Tuning an antibody against a DUF5348 protein

The surface this antibody covers is made mostly of beta strands and their neighbouring loops, with hydrophobic side chains lying among a few charged ones. It belongs to a DUF5348 domain-containing protein from Bacillota. Every structure and effect described here comes from computer predictions, not from measurement.

The target sequence: MHHVHQLVYCPSSKRWHAYEGENYCCPILAGDVICIRVQDRYFPARVERDTRWYLLIGDDKFVLHPKQKYDTILLF

The starting antibody variable domains: VH: EVQLQQSGAELVKPGSSVKISCKTSGDTFTVDDMNWVKQSHGKSLEWIGNIDLGSGYTRYNQKFKGKATLTVDKSSSTAYIQLNSLTSEDSAVYYCARWIYYADDGTHSLKIYWGQGTTLTVSS VL: DIVMTQSPASLSASVGDTVTITCRASEFIYKRLTWYQQKQGGSPQLLVYAASNLADAVPSRFSGSGSGTQFSLKINRLQPEDFGTYYCQHFYNYTIAFGGGTKLEIK

Folding the sequences together gives this model.
């Protein structure tokens, strides 16, 4: 289980941040590509921002909910 | 397997325009960008911009805005770069490069496939 | 705009040597860095992504390291096929910048 991170929204910076356990890794930037866990599978997704943060998985848009935490693998 | 085939070498006059094509295998992936890169003789690589092969959304290096236009024709699986108002400084090799992100159960990867390059010579 | 400063610009080495090429980013880029190899007459090929992950089929004698602003590519036990030009690149879809390149020549 190498390099699995948890994405957590930071209200003060208005950015998503990646953590490995309690260890801070990095902020997530618009334009980044990450693998996001949906159920038991990971899917490559492009991170985007307009008025809200969302993921593009193919042509589908999925809004990131600030109170949720997401499992991810960083490709950067 | 993913393959990229670019159109042939171009010899053109200053002030003209050229359109270089990059035909790909047609396979589609969830996240899939076509990047364009310029390499002048004996010089480094310069990023021109990219286009999302699904949506057609484009991003440009500010240096190349007004010079380059990126398009994609989904029906033929072909991406294009158009270069306008050519000068001798546009003489270079131009590459298309497909950045494919995918996930396997237990593995996650990035693959980058390059076209063979297209030599553009702008000469009086 | 992020500037990637690569050094040395050229390097002469013998088969069997170990060499290190460095790349510095003008801003903190975490691990958003790739390395490419370009042989004479060929297209660039991905060697390393995310600063330290070897791309498929890349020999283990290549290793990438670094984070933040300072990055290195190390090549152990140079082989004849390793000579060519190496590029680092800030790997971010909205702002992409290449280093100036390092030409690795046979001594």
């Amino acid at each position: 289980m190498h390099h699995v991170h948890q994405l957590v929204y930071c209200p003060s910076s208005k950015r998503w941040h990646a953590y490995e356990g309690e260890n801070y890794c990095c902020p997530i930037l618009a334009g980044d590509v990450i693998c996001i866990r949906v159920q038991d599978r990971y899917f490559p997704a492009r991170v985007e921002r307009d008025t809200r943060w969302y993921l593009l998985i193919g042509d589908d848009k999925f809004v990131l909910h600030p109170k949720q935490k997401y499992d991810t693998i960083l490709l950067f | 397997e993913v393959q990229l085939q670019q159109s042939g070498a171009e010899l053109v006059k200053p002030g003209s325009s050229v359109k270089i094509s990059c035909k790909t295998s047609g396979d589609t992936f969830t996240v899939d960008d076509m990047n364009w890169v310029k390499q002048s003789h004996g010089k480094s690589l310069e990023w021109i911009g990219n286009i999302d092969l699904g949506s057609g959304y484009t991003r440009y290096n500010q240096k190349f805005k007004g010079k380059a236009t990126l398009t994609v024709d989904k029906s033929s699986s072909t991406a294009y770069i158009q270069l306008n108002s050519l000068t001798s400084e546009d003489s270079a090799v131009y590459y298309c490069a497909r950045w494919i992100y995918y996930a396997d159960d237990g593995t996650h990867s990035l693959k980058i496939y390059w076209g063979q390059g297209t030599t553009l010579t702008v000469s009086s | 705009d992020i500037v990637m400063t690569q050094s040395p610009a050229s390097l002469s080495a013998s088969v069997g040597d170990t060499v290190t090429i460095t790349c510095r980013a003008s801003e903190f880029i975490y691990k958003r860095l790739t390395w490419y190899q370009q042989k004479q007459g060929g297209s660039p090929q991905l060697l390393v992504y995310a600063a330290s992950n070897l791309a498929d089929a890349v020999p283990s004698r290549f290793s990438g390291s670094g984070s933040g602003t300072q990055f290195s590519l190390k090549i152990n036990r140079l082989q004849p096929e390793d000579f060519g030009t190496y590029y680092c690149q800030h790997f971010y879809n909205y702002t992409i910048a290449f280093g100036g390149g390092t030409k690795l020549e046979i001594k």

Numbering runs sequentially along each chain, not by an antibody scheme. Antibody residues are marked heavy or light, and all others are the target's. The starting design is the first running best.

What does heavy Asp52→Gly / heavy His108→Ile / light Arg32→Ser / light Asn93→Gln do? Heavy Asp52 grazes Arg46, heavy His108 rests on Cys35, Tyr42 and Ile73, and light Asn93 has no regular partner. Light Arg32 forms a salt bridge with Asp32, hydrogen-bonds to the Pro27 backbone and lies against Leu29 and Phe76. The variant ranks far lower. It cannot be reliably placed on the target, and no single mutation can be blamed.

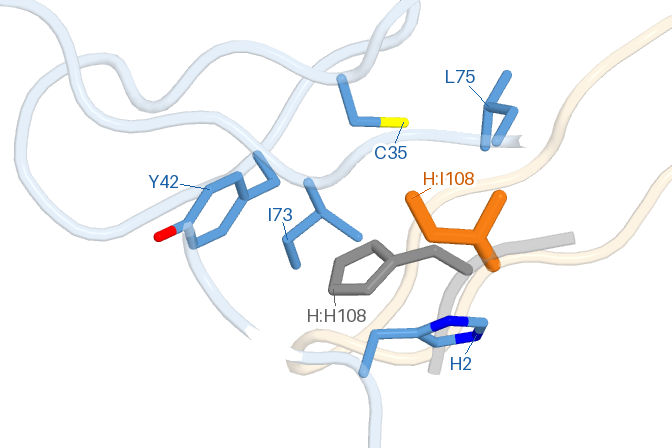
Heavy His108→Ile near Cys35, Tyr42 and Ile73, with the old side chain gray, the new one orange and target residues blue. Dashes in these pictures mark polar contacts in a single prediction; a bond that most other predictions lack is treated as absent in the text.

What about light Tyr30→Val, replacing a ring that sits on Cys26 and Pro27? This is expected to hurt. Valine touches Phe76 instead, suggesting that it is too short to cover the ring's patch.

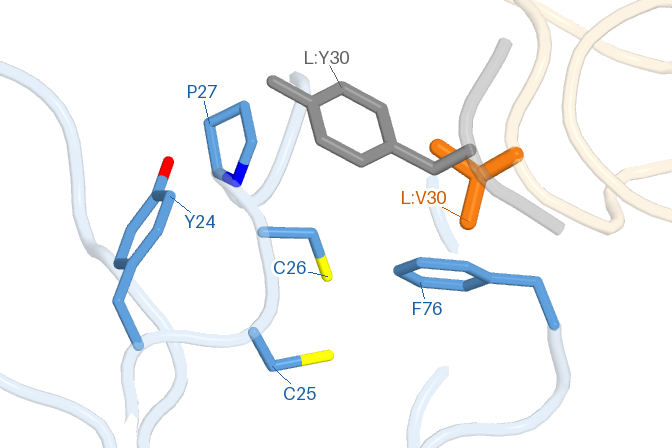
Light Tyr30→Val near Cys26, Pro27 and Phe76.

How does light Arg32→Asp fare, reversing the charge that pairs with Asp32? It ranks far lower, with no dependable binding position. The likely reason is that a short acid repels Asp32 and cannot donate arginine's hydrogen bond to Pro27.

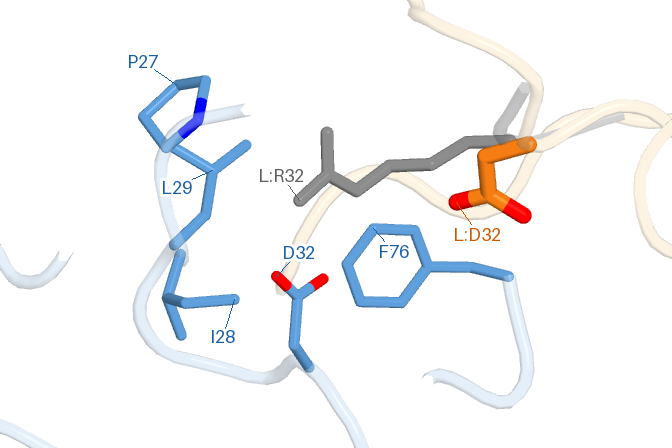
Light Arg32→Asp, overlaid on the earlier pose, near Pro27, Leu29, Asp32 and Phe76.

What happens with heavy Tyr57→Arg / heavy His108→Phe? The tyrosine makes no lasting contact, while the histidine meets Cys35, Tyr42 and Ile73. The pair ranks higher and becomes the running best. Heavy Arg57 forms a salt bridge with Glu48, and heavy Phe108 adds His2 to the old contacts. The charge pair, a greasier ring on a largely nonpolar patch, or both could be responsible.

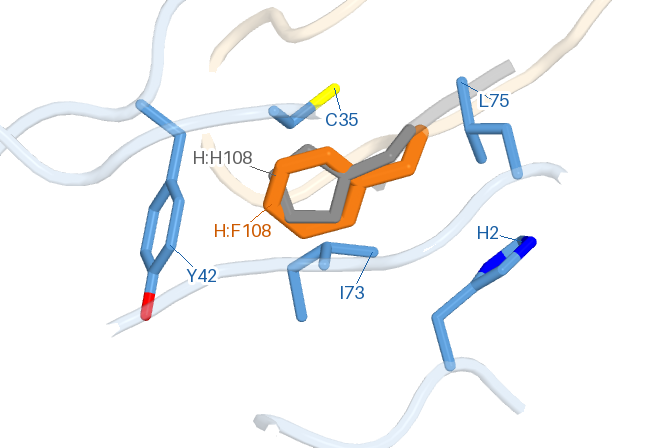
Heavy His108→Phe near His2, Cys35, Tyr42 and Ile73.

What follows from light Ala50→Gly, which removes a methyl group resting on Phe76? It is expected to enhance affinity and is carried forward. Glycine only brushes Leu75 and Phe76, but light Lys31 now reaches Phe76 and heavy Thr30 reaches Pro44. The extra room may let the antibody settle differently.

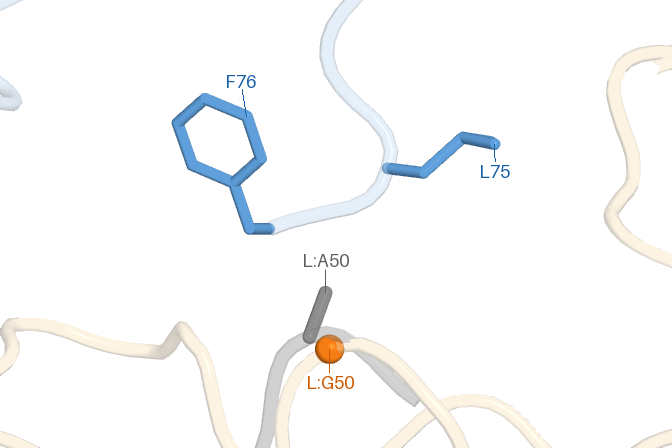
Light Ala50→Gly beside Leu75 and Phe76.

And heavy Asp33→Thr, which gives up a salt bridge with Arg46? The ranking hardly moves, so the running best stays. Threonine just grazes Arg46, implying that this bridge adds little here, perhaps because pairing charges costs them contact with water.

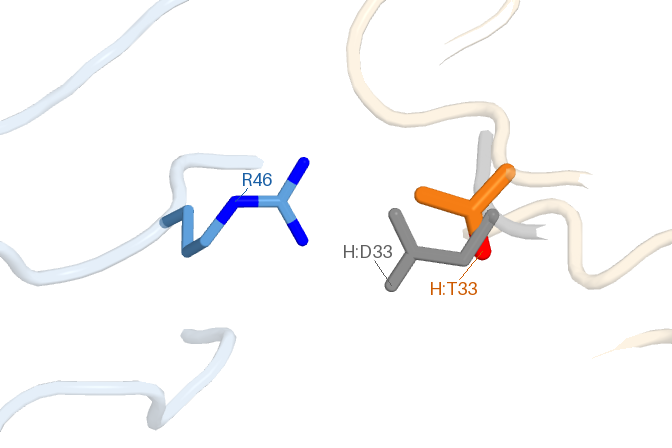
Heavy Asp33→Thr beside Arg46.

What comes of heavy Val31→Leu / heavy Tyr101→Thr? Both old residues touch Val33 and Pro44, with the valine also on Ala45 and the tyrosine on Leu75. The variant ranks about level and is not kept. Leucine moves to Leu56 and Gly58 and makes a backbone hydrogen bond to Arg46, while threonine loses Leu75. Heavy Asp52 gains a salt bridge with Arg46, but heavy Thr30 loses its hold, so gains and losses plausibly cancel.

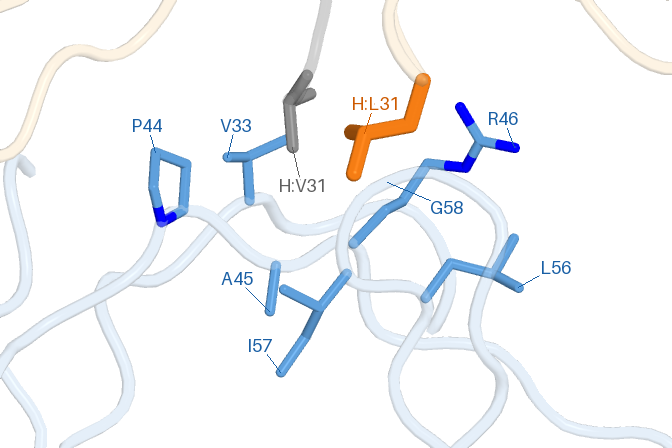
Heavy Val31→Leu near Val33, Pro44, Arg46, Leu56 and Gly58.

How about heavy Asp52→Ile / heavy Gly106→Ala / light Arg32→Glu / light Phe91→Trp? The heavy residues skim Arg46 and His2 respectively, light Arg32 pairs with Asp32, and light Phe91 lies on Gly31 and Asp32. This is expected to hurt badly. The antibody binds in a different pose, with the glutamate on Leu75 and the tryptophan on Pro44. Charge reversal is again a suspect, though it is not isolated here.

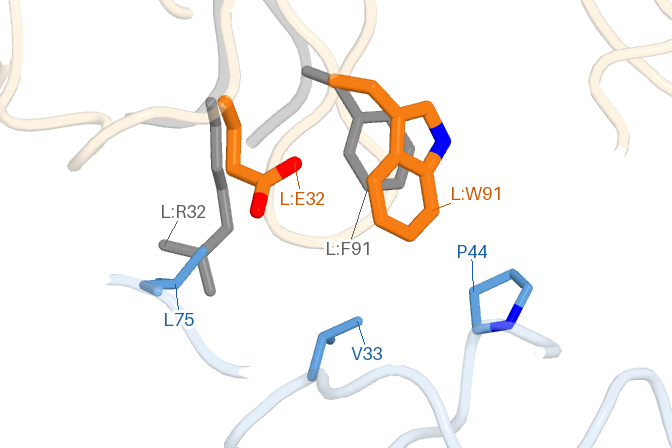
Light Arg32→Glu / light Phe91→Trp near Val33, Pro44 and Leu75, with the old binder overlaid on the variant's pose.

Where does heavy Asp33→Trp / heavy Arg57→His / light Tyr30→Val / light Asn53→Ile land? The heavy residues bridge to Arg46 and Glu48 respectively, light Tyr30 covers Cys26 and Pro27, and light Asn53 brushes Leu75. It ranks lower. Tryptophan meets Gly31 and Arg46, and isoleucine meets Leu75, but histidine loses Glu48, valine misses Pro27 and heavy Thr30 comes loose. The new packing apparently fails to repay those losses.

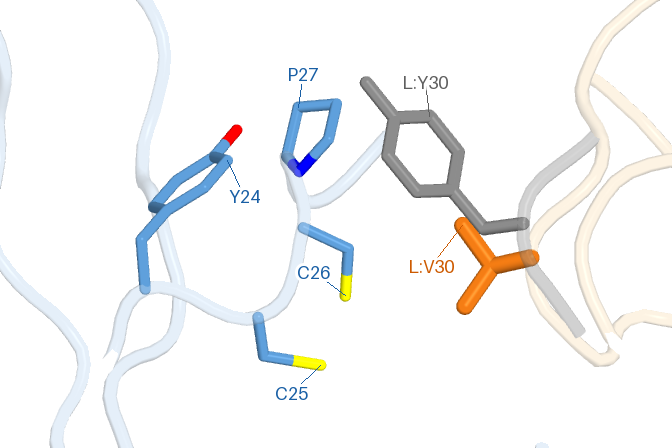
Light Tyr30→Val near Tyr24, Cys25, Cys26 and Pro27.

What is the effect of light Leu33→Phe / light Gly50→Ala / light Tyr94→Pro / light Ile96→Arg? Light Tyr94 sits on Ala30 and Gly31 and hydrogen-bonds to Glu48 and the Gly31 backbone. The glycine skims Leu75 and Phe76, and the other two have no consistent contact. The variant ranks higher and takes over as the running best. Alanine regains Phe76, while the other new residues make no stable contact. Heavy Val31, heavy Asp33 and heavy Asp52 now close around Arg46, which suggests an indirect effect through loop shape or chain pairing.

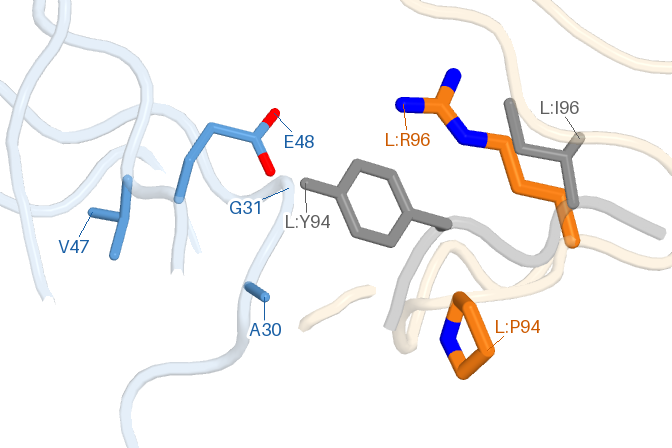
Light Tyr94→Pro / light Ile96→Arg near Ala30, Gly31 and Glu48.

What does heavy Ser109→Lys / light Asn93→Gly bring? The serine grazes Leu75, while the asparagine by now rests on Leu29 and Gly31 and hydrogen-bonds to Asp32 and the Gly31 backbone. The pair is expected to reduce affinity. Lysine stays marginal and glycine makes neither hydrogen bond, which is the likelier cost.

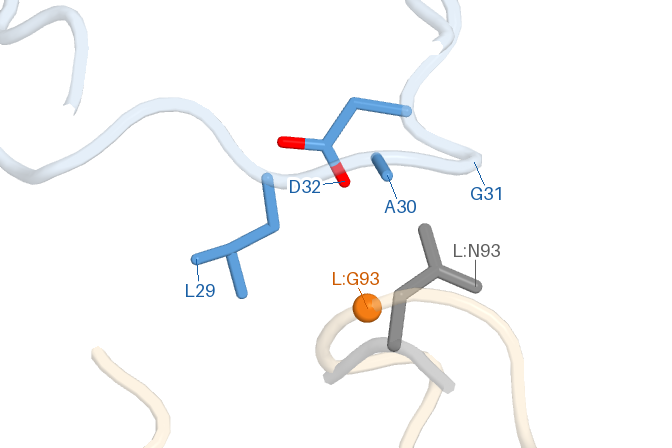
Light Asn93→Gly near Leu29, Ala30, Gly31 and Asp32.

How does heavy Phe108→Tyr / heavy Leu110→Pro / light Arg32→Lys / light Asn93→Gly compare? Heavy Phe108 covers the Tyr42 patch, heavy Leu110 brushes Leu75, and both light residues engage Leu29 and Asp32. It ranks far lower. Tyrosine keeps the packing, proline is out of contact, and lysine keeps the salt bridge but loses Pro27 and Leu29. With the asparagine also gone, the missing hydrogen bonds probably matter.

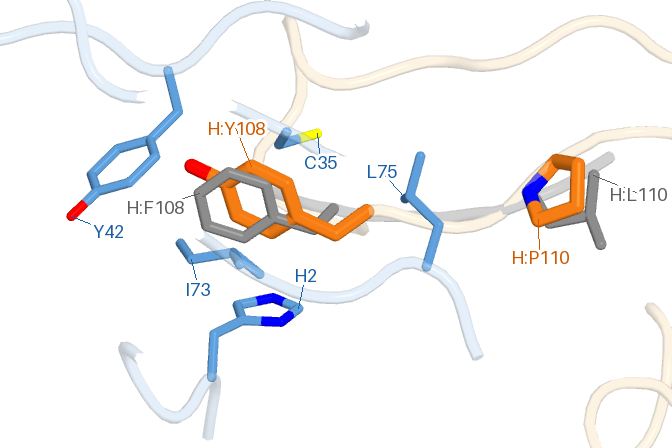
Heavy Phe108→Tyr / heavy Leu110→Pro near His2, Cys35, Tyr42, Ile73 and Leu75.

What about heavy Thr30→Lys / heavy Val31→Phe / heavy Ser109→Val / light Arg32→His? The threonine holds Pro44, Ile57 and Gly58, heavy Val31 touches Val33 and Pro44 through Arg46, the serine skims Leu75, and the arginine links Pro27 and Asp32. This is expected to reduce affinity sharply. Phenylalanine spreads onto Ile57 and Gly58, lysine disengages, and histidine retains only Phe76. Losing the arginine's polar contacts is a plausible cause.

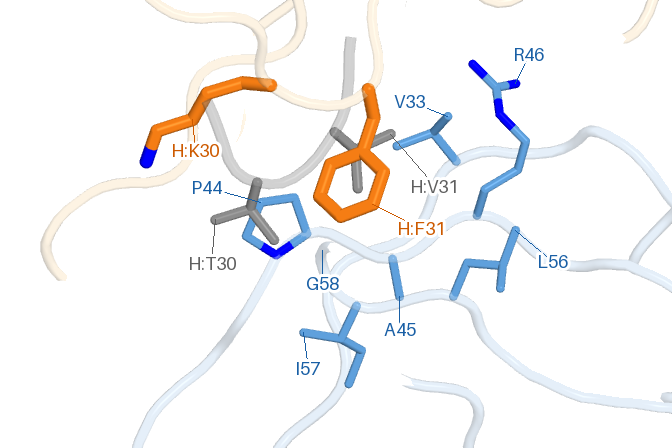
Heavy Val31→Phe / heavy Thr30→Lys near Pro44, Arg46, Ile57 and Gly58.

And heavy Asp33→Ser / heavy Ser109→Val / light Lys31→Asn / light Pro94→His? The aspartate pairs with Arg46, heavy Ser109 grazes Leu75, the lysine lies on Phe76, and the proline has no fixed partner. The variant ranks far lower. Histidine gains Ala30 and Gly31, but the heavy chain's packing around Arg46 falls away. Filling light position 94 may come at the heavy chain's expense.

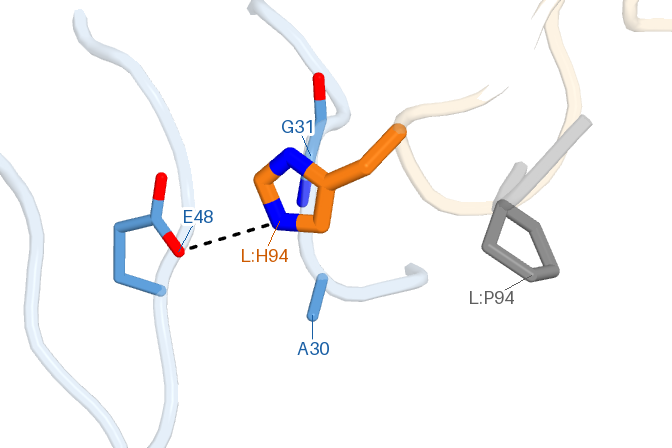
Light Pro94→His near Ala30, Gly31 and Glu48.

What does heavy Thr30→Lys do alone? The threonine touches Pro44 and Ile57 and shares a backbone hydrogen bond with Gly58. Little change is expected, and the running best stands. Lysine keeps Ile57 and the bond, probably because a link between backbones asks little of the side chain.

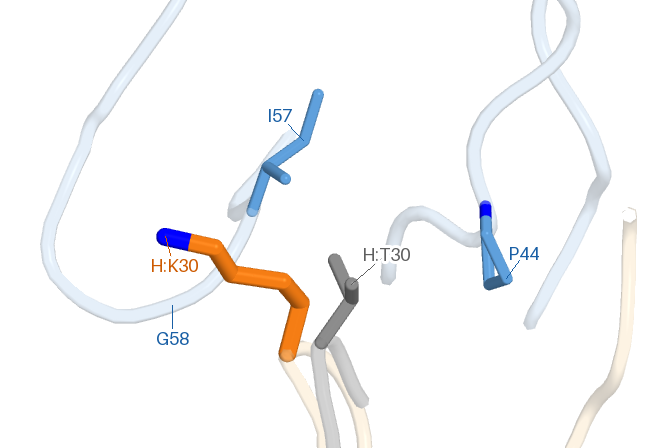
Heavy Thr30→Lys near Pro44, Ile57 and Gly58.

How does heavy Asp52→Glu / heavy Phe108→Met / heavy Leu110→Gln / light Lys31→Phe turn out? In order, the old residues pair with Arg46, cover the Tyr42 patch, brush Leu75 and rest on Phe76. It ranks lower. Glutamate keeps the bridge but nears the like-charged Glu48, methionine slides off His2 and Tyr42, and heavy Thr30 loses its bond to Gly58. Any of these could contribute.

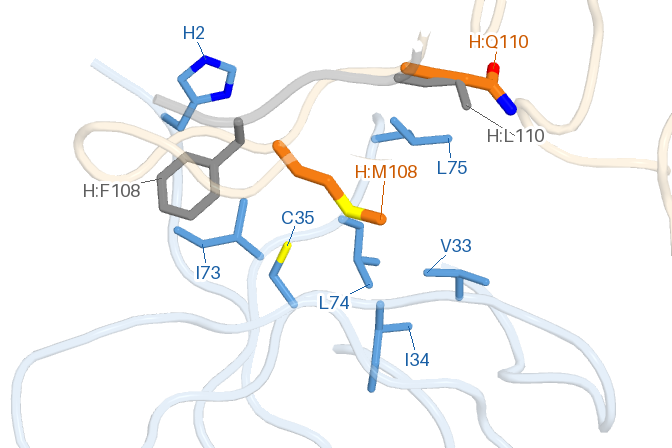
Heavy Phe108→Met / heavy Leu110→Gln near Val33, Cys35, Ile73 and Leu75.

What if heavy Phe108→His / light Pro94→Tyr restores two starting residues? The phenylalanine touches His2, Cys35, Tyr42 and Ile73, and the proline nothing consistently. This is expected to hurt greatly. Histidine keeps the same partners and tyrosine regains Ala30, Gly31 and Glu48, yet packing around Arg46 is lost again. That fits an indirect cost of replacing the proline, though the more polar histidine may share the blame.

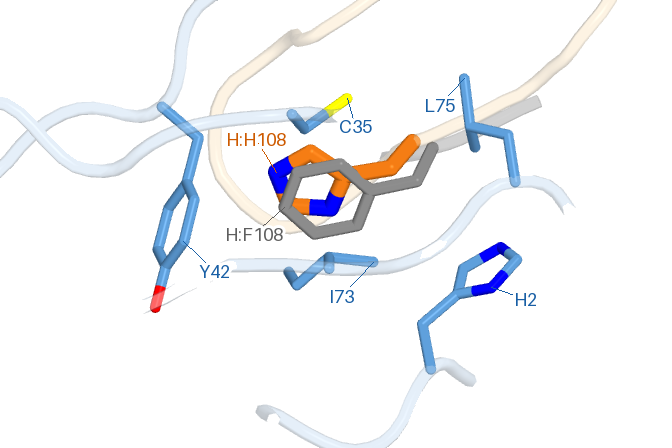
Heavy Phe108→His near His2, Cys35, Tyr42 and Ile73.

What results from light Tyr30→Phe / light Arg32→Tyr / light Phe91→Asn / light Tyr92→Phe? Together the old residues cover Cys26, Pro27, Leu29, Asp32 and Phe76. The variant ranks lower. Both new phenylalanines keep their patches, and light Tyr32 hydrogen-bonds to Pro27 and Asp32 but cannot form a salt bridge. That loss may explain the drop, along with thinner packing on Phe76 and Arg46.

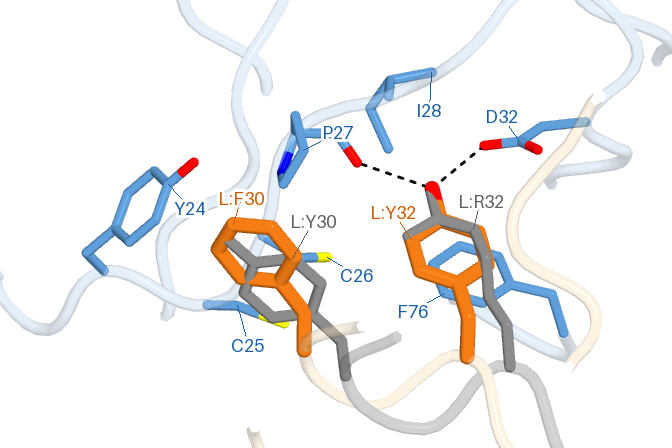
Light Arg32→Tyr / light Tyr30→Phe near Tyr24, Cys26, Pro27, Asp32 and Phe76.

The best design overall carries heavy Tyr57→Arg / heavy His108→Phe / light Leu33→Phe / light Tyr94→Pro / light Ile96→Arg, with light position 50 back at alanine. It ranks far higher than the start, and its interface is predicted with confidence.

Its sequence: VH: EVQLQQSGAELVKPGSSVKISCKTSGDTFTVDDMNWVKQSHGKSLEWIGNIDLGSGRTRYNQKFKGKATLTVDKSSSTAYIQLNSLTSEDSAVYYCARWIYYADDGTFSLKIYWGQGTTLTVSS VL: DIVMTQSPASLSASVGDTVTITCRASEFIYKRFTWYQQKQGGSPQLLVYAASNLADAVPSRFSGSGSGTQFSLKINRLQPEDFGTYYCQHFYNPTRAFGGGTKLEIK

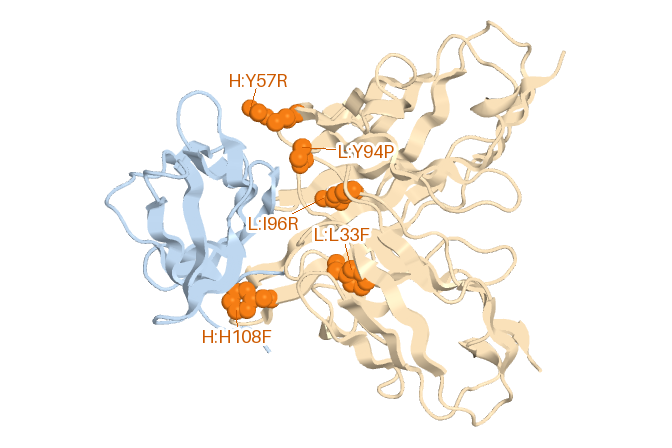
The final complex, with the target pale blue, the binder pale orange and side chains that differ from the start as orange spheres.

So what does this target want? The predictions most consistently favor arginine at light position 32, where one side chain pairs with Asp32, bonds to the Pro27 backbone and lies against Leu29 and Phe76. Every variant replacing it ranks lower, although only aspartate is tested alone. Nearby, they favor an aromatic ring at light 30 over Cys26 and Pro27, and a hydrogen-bonding asparagine at light 93.

On the heavy chain, the favored combination is phenylalanine at 108 on the Cys35, Tyr42 and Ile73 patch, arginine at 57 facing Glu48 and Asp50, and valine at 31 with aspartates at 33 and 52 around Arg46. This evidence comes mostly from grouped mutations, and heavy positions 30 and 33 each tolerate a lone substitution. The predictions argue against an acid facing Asp32 and against shrinking light Tyr30. More tentatively, they favor proline over an aromatic side chain at light 94, where extra local contacts go with looser packing on Arg46.